Target, a bacterial DUF4123 domain-containing protein: MLFPMPLERMLDAQGRPYFLWDNDLTLEQFLERLRDPDPVVRGYCTAKLLRQARPDDALQFVTFAEIDALWPFIDRHLGREREFWTWLLARWRSLRRVAG

Starting minibinder: METREERRRRKEAELRIARIEMVKIKAKLRELDKRLIAVVKAKGVESPEAREIMREAAQLWWILQNLRWEAEELEREIAEQ

Predicted structure:
Amino acid sequence: MLFPMPLERMLDAQGRPYFLWDNDLTLEQFLERLRDPDPVVRGYCTAKLLRQARPDDALQFVTFAEIDALWPFIDRHLGREREFWTWLLARWRSLRRVAG
Amino acid sequence: METREERRRRKEAELRIARIEMVKIKAKLRELDKRLIAVVKAKGVESPEAREIMREAAQLWWILQNLRWEAEELEREIAEQ
Repeated sequence: MLFPMPLERMLDAQGRPYFLWDNDLTLEQFLERLRDPDPVVRGYCTAKLLRQARPDDALQFVTFAEIDALWPFIDRHLGREREFWTWLLARWRSLRRVAG
Repeated sequence: METREERRRRKEAELRIARIEMVKIKAKLRELDKRLIAVVKAKGVESPEAREIMREAAQLWWILQNLRWEAEELEREIAEQ
């Protein structure tokens, strides 16, 4: 996966992203969990990303299609960000229907 | 030390600034929406072009939500004075 934005803004000297302030994971370790075969693990980690990163940063790591497919495993972990992401996903779903 | 009247004037200025920024962001979102609909129809919602526009729009909606909350808090504080 390519990162088109400068990563130094997101990472500390140990390669830990700012949005994982509550654990010791490096970005690489976190990305591995975003690709875990268990949807419970993927959903929890995706929810952490959506909850704790700026939306434009979060959307560099996951797509709306991935969020949509995993939504039942994500939405219960979004906390106060649930309303925003629910609304935004609904907007994306509406646009998908326009594409025919 | 800021007087009560100076504090009220400062909050009113901050509210005016927030409202101006909200107008600018809403205008950007309207333009992005037009571009997004066109790109989605031409290339699909999962195209790289549509994804980039949606990423920008998502960030601007987030900023707009925060500005709305800031403006509402300022309105309450001004009404209390």

All structures and changes in binding described here were computed, not measured.

## Variant 1: E56K and W69R

The mutations E56K and W69R, both in binder helix 2, were predicted to improve binding. Neither original residue had a stable target contact. K56 now grazed target L2, while R69 lay near the like-charged target R80, which hardly explained the gain. The benefit may have been indirect, since binder M54 gained packing against target L88 and binder W61 against target F84. This variant became the current lead.

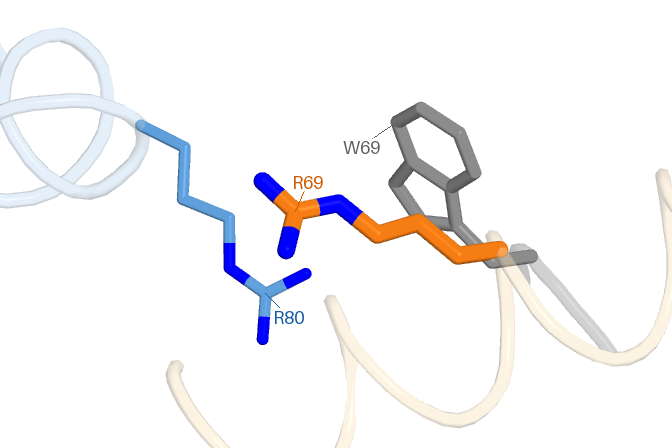
W69R beside target R80, with the old side chain in gray, the new one in orange and the target in blue. Only one of the repeated predictions is pictured each time, with dashes for its possible hydrogen bonds; the discussion ignores those that don't recur across predictions.

## Variant 2: G44P and E46L

Introducing G44P and E46L into the binder's loop was predicted to impair binding severely, and the current lead was kept. G44 had lightly touched target A99, and E46 target A65 and W92, but the variant could not be placed reliably. Proline may have distorted the turn, although its effect was not isolated.

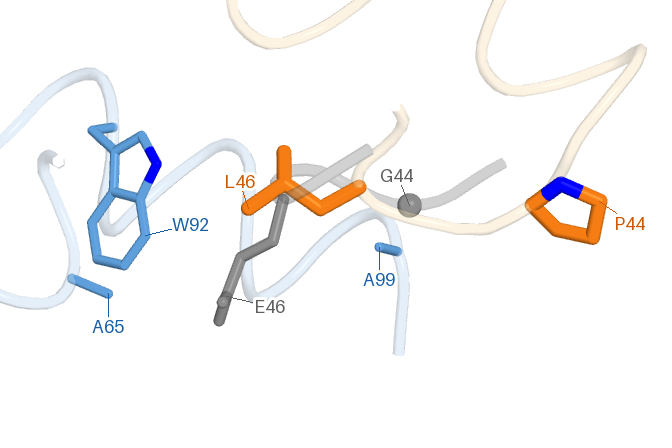
G44P and E46L, overlaid on the current lead's pose, with target A65, W92 and A99.

## Variant 3: D33F and Q59K

D33F in helix 1 and Q59K in helix 2 were predicted to impair binding and were dropped. F33 rested against target R91 but could not replace the aspartate's salt bridge. K59 still met target D56, but lost the hydrogen bond to its backbone and brought positive charge near target R54. Either electrostatic change could have contributed.

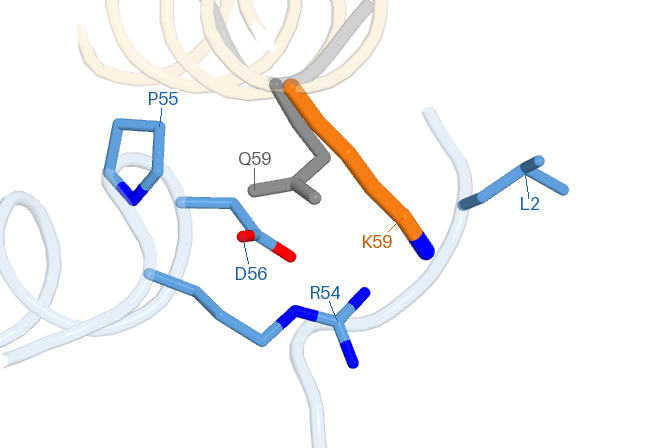
Q59K with target L2, R54, P55 and D56.

## Variant 4: A58Q and Q59V

The helix 2 pair A58Q and Q59V was predicted to impair binding greatly and was discarded. A58 had sat against target L88, and Q59 had hydrogen-bonded to the backbone of target D56. No dependable complex emerged, so a poor fit of the larger, polar glutamine beside L88 remained an inference.

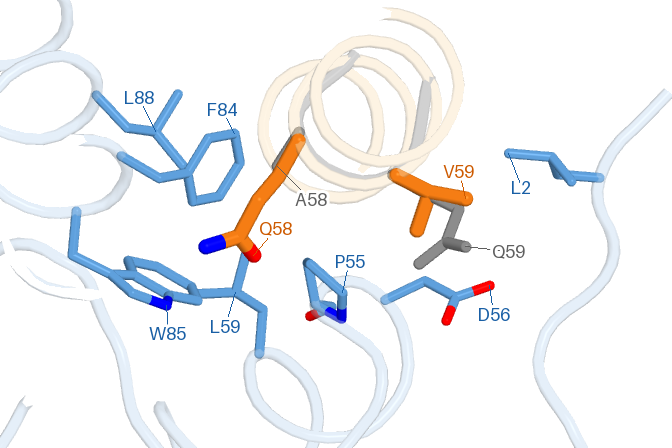
A58Q and Q59V, overlaid on the current lead's pose, with target L2, P55, D56, L59, F84, W85 and L88.

## Variant 5: A58I and Q59H

At the same positions, A58I and Q59H were predicted to impair binding sharply. I58 contacted target P55 as well as L88, whereas H59 gave up target D56 and only brushed R54. Binder V45 lost target W92 and R96, and binder M54 lost target L88, suggesting that the added bulk shifted the binder. New contacts, including salt bridges from binder R68 and R69 to target E83 and E81, did not compensate, and the current lead stood.

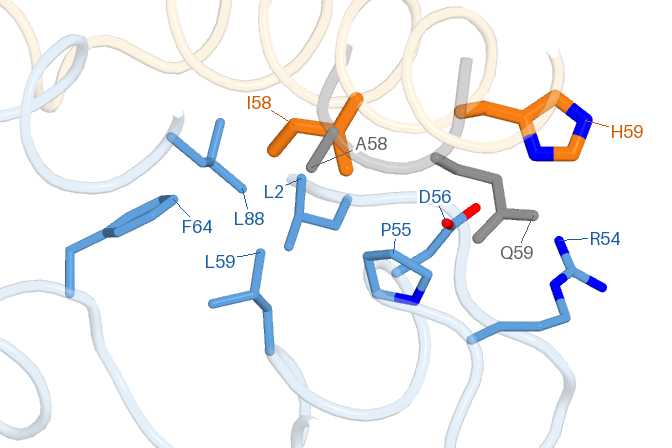
A58I and Q59H with target L2, R54, P55, D56, L59, F64 and L88.

## Variant 6: E46D and L60H

Combining E46D in the loop with L60H in helix 2 was predicted to impair binding severely, so neither was kept. The shorter D46 retained a faint contact with target W92 but not A65. H60 lost the leucine's packing against target L2, and binder V45 parted from target W92. Reduced hydrophobic contact was a plausible cause.

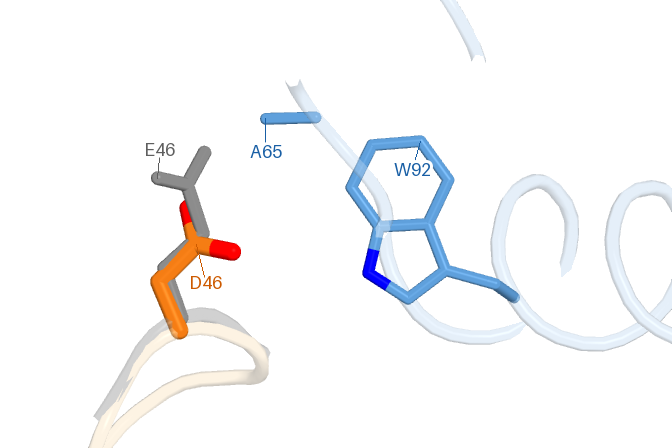
E46D with target A65 and W92.

## Variant 7: R55V and A58M

R55V and A58M, in helix 2, were predicted to impair binding greatly and were set aside. R55 had lain across target P4, D56 and L59, with binder A58 against target L88. The variant had no trustworthy bound arrangement. Valine probably lacked arginine's reach, and methionine may have crowded the alanine's site.

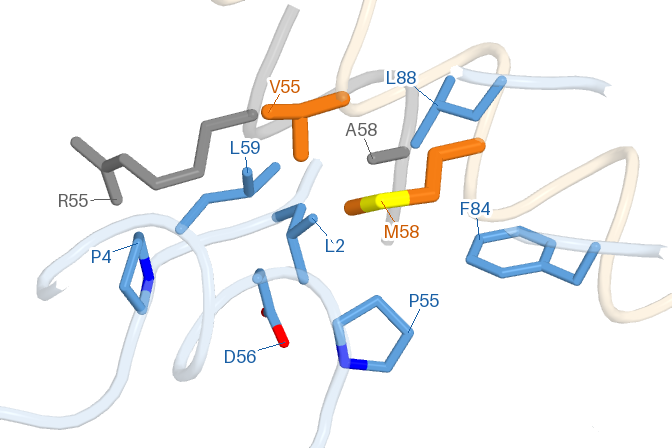
R55V and A58M with target L2, P4, P55, D56, L59, F84 and L88.

## Variant 8: D33N and V40L

In helix 1, D33N with V40L was predicted to impair binding heavily, leaving the current lead in place. The variant's position on the target was uncertain. Asparagine removed the charge that had paired with target R91, and leucine may have been too large where V40 had met target A99.

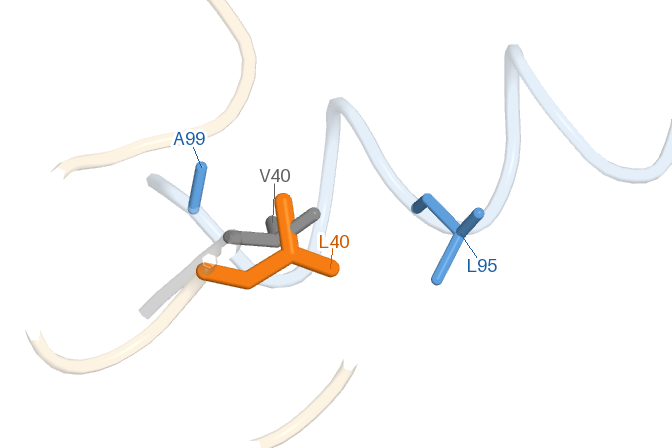
V40L, overlaid on the current lead's pose, with target L95 and A99.

## Variant 9: R51N and R55Y

The helix 2 mutations R51N and R55Y were predicted to impair binding severely and were rejected. R51 had only skimmed target T63, whereas R55 had packed against target P4, D56 and L59. Losing the long, flexible R55 seemed the likelier cause, but no reliable complex was available to confirm it.

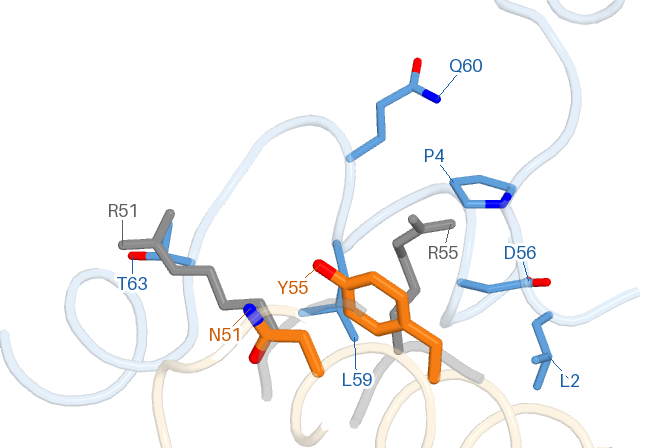
R51N and R55Y with target L2, P4, D56, L59, Q60 and T63.

## Variant 10: L36F and E46R

L36F in helix 1, together with E46R in the loop, was predicted to impair binding greatly, and neither was carried forward. No convincing placement was found. The aromatic ring may have fitted poorly where L36 had met target L95, or the charge reversal may have disturbed the loop near target A65 and W92.

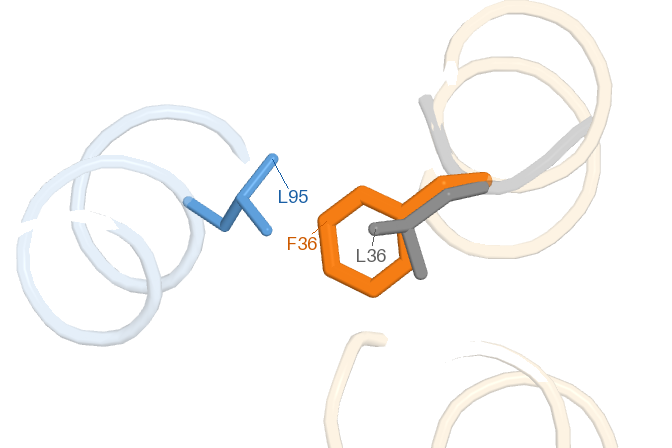
L36F, overlaid on the current lead's pose, with target L95.

## Variant 11: Q59L and W61A

Q59L and W61A, in helix 2, were predicted to improve binding, and the variant became the current lead. Binder L59 gave up the backbone hydrogen bond to target D56 but packed against both R54 and D56. A61 kept the tryptophan's contact with target W87 while losing F84.

Binder A58 also gained target P55, and binder W62 gained target R54, although binder M54 lost target L88 and W92. The helix may have settled closer to target R54–D56, but neither mutation could be credited alone.

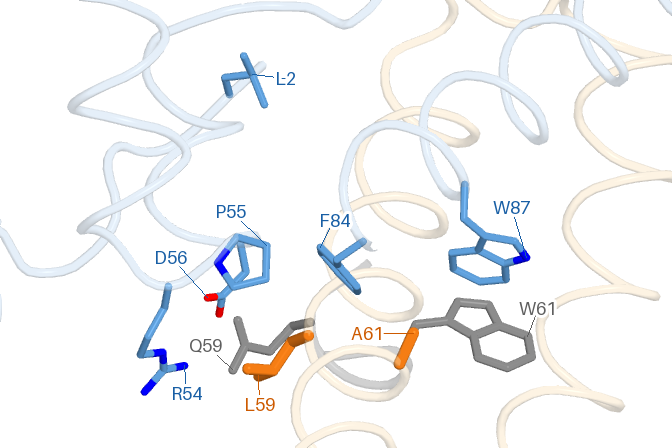
Q59L and W61A with target L2, R54, P55, D56, F84 and W87.

## Variant 12: R51Q and L59A

Shortening helix 2 side chains through R51Q and L59A was predicted to impair binding, and the current lead was retained. Q51 lost the marginal contact with target T63, and A59 reached target D56 but no longer R54. Binder R55 also lost target Q60. Despite some new packing elsewhere, the result suggested that leucine's extra reach was useful.

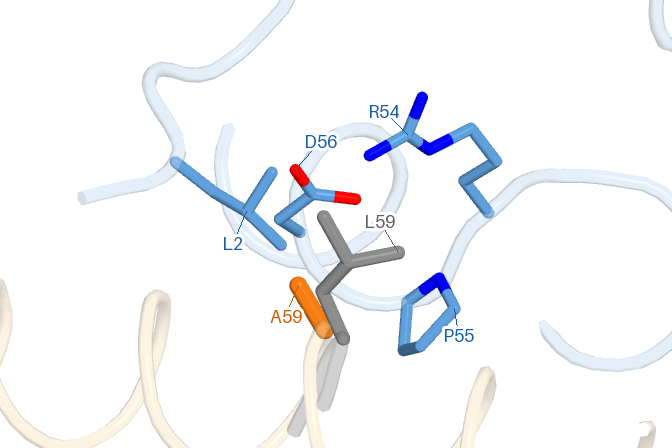
Binder L59A with target L2, R54, P55 and D56.

## Variant 13: L59R and Q65H

L59R and Q65H, also in helix 2, were predicted to impair binding and were not adopted. R59 formed a salt bridge with target D56 but lay close to the positive target R54, while H65 preserved the contact with target F84. Contacts appeared elsewhere, but binder W62 lost target R54 and binder R55 lost target Q60. As with lysine at position 59, repulsion from R54 may have contributed.

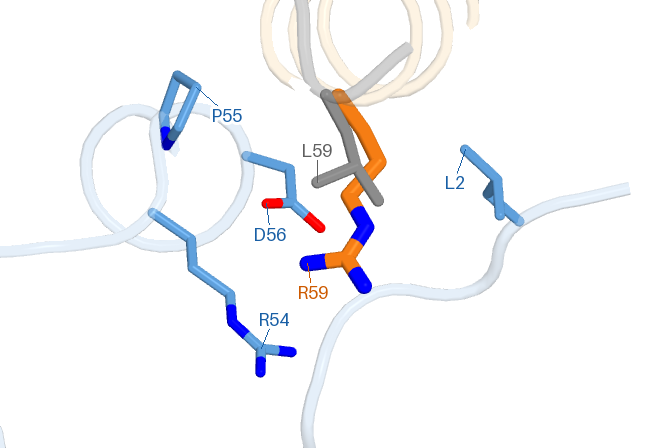
Binder L59R with target L2, R54, P55 and D56.

## Variant 14: E46K and R69K

With E46K in the loop and R69K in helix 2, the next pair was predicted to impair binding and was dropped. Neither lysine held a target contact, ending the light touches on target A65 and W92 and the proximity to target R80. Binder R51 and R55 gained hydrogen bonds to the target backbone, but R55 no longer packed against target D56, nor binder A58 against target P55. Those losses may have outweighed the gains.

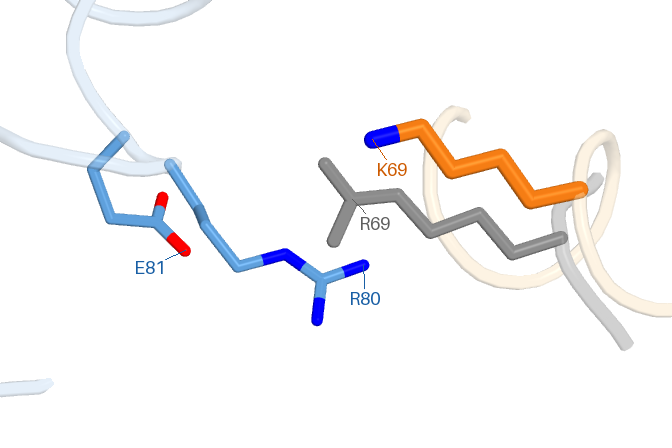
R69K with target R80 and E81.

## Variant 15: M54Q and Q65L

M54Q and Q65L, in helix 2, were predicted to leave binding essentially unchanged, so the current lead remained. Q54 still met target F64, and L65 still met target F84, suggesting some tolerance of altered polarity, although opposing effects could have cancelled. Binder V45, A58 and W62 lost target W92, P55 and R54, respectively, without evident net cost.

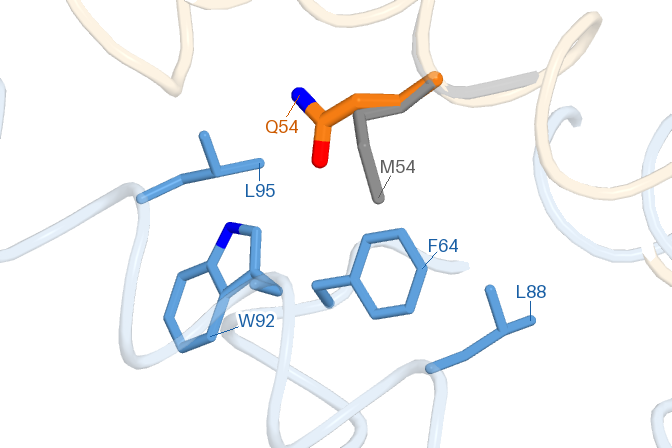
M54Q with target F64, L88, W92 and L95.

## Variant 16: V45A and N66H

Pairing V45A in the loop with N66H in helix 2 was predicted to impair binding, and neither was kept. V45 had nestled against target W92, L95 and R96, whereas alanine reached only R96. Binder R55 also lost target Q60. Position 66 had no lasting target contact before or after, making the trimmed valine the more likely cause.

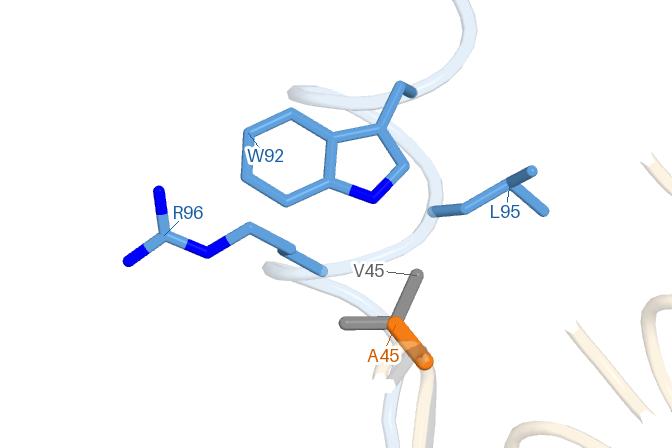
V45A with target W92, L95 and R96.

## Final design and target preferences

The best design was variant 11, which carried E56K, Q59L, W61A and W69R. Together these mutations were predicted to improve binding greatly over the start, with a confidently modelled interface.

Final sequence: METREERRRRKEAELRIARIEMVKIKAKLRELDKRLIAVVKAKGVESPEAREIMRKAALLAWILQNLRREAEELEREIAEQ

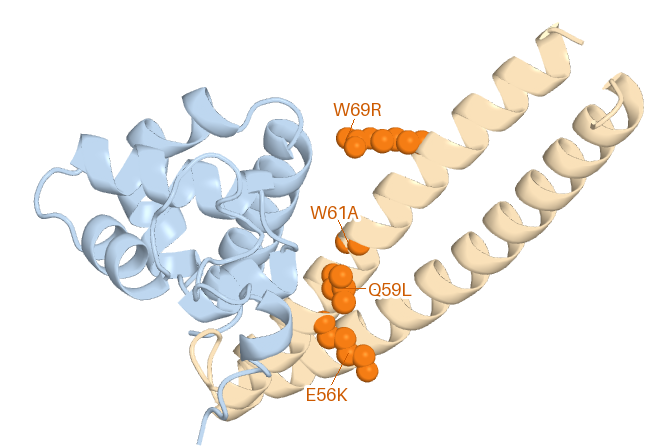
The final complex, with the target in pale blue, the binder in pale orange and side chains that differ from the start as orange spheres.

Because mutations came in pairs, preferences at single positions were inferred. In binder helix 1 and the loop, the predictions favored an acidic D33 opposite target R91 and aliphatic L36, V40 and V45 along the target surface from W92 to A99. In helix 2, they favored a long R55 across target D56, L59 and Q60, a small A58 against target P55 and L88, and an uncharged leucine at 59 beside target R54 and D56. Alanine sufficed at 61 against target W87, while the aromatic W62, never varied, covered target R54, P55 and F84. Binder positions 54 and 65 appeared more permissive.

The predictions argued against enlarging binder A58, replacing D33 or R55, shrinking V45 or L59, or placing a positive charge at 59. Variants with bulkier residues at 36 or 40, proline at 44, histidine at 60 or any tested replacement of E46 were also disfavored.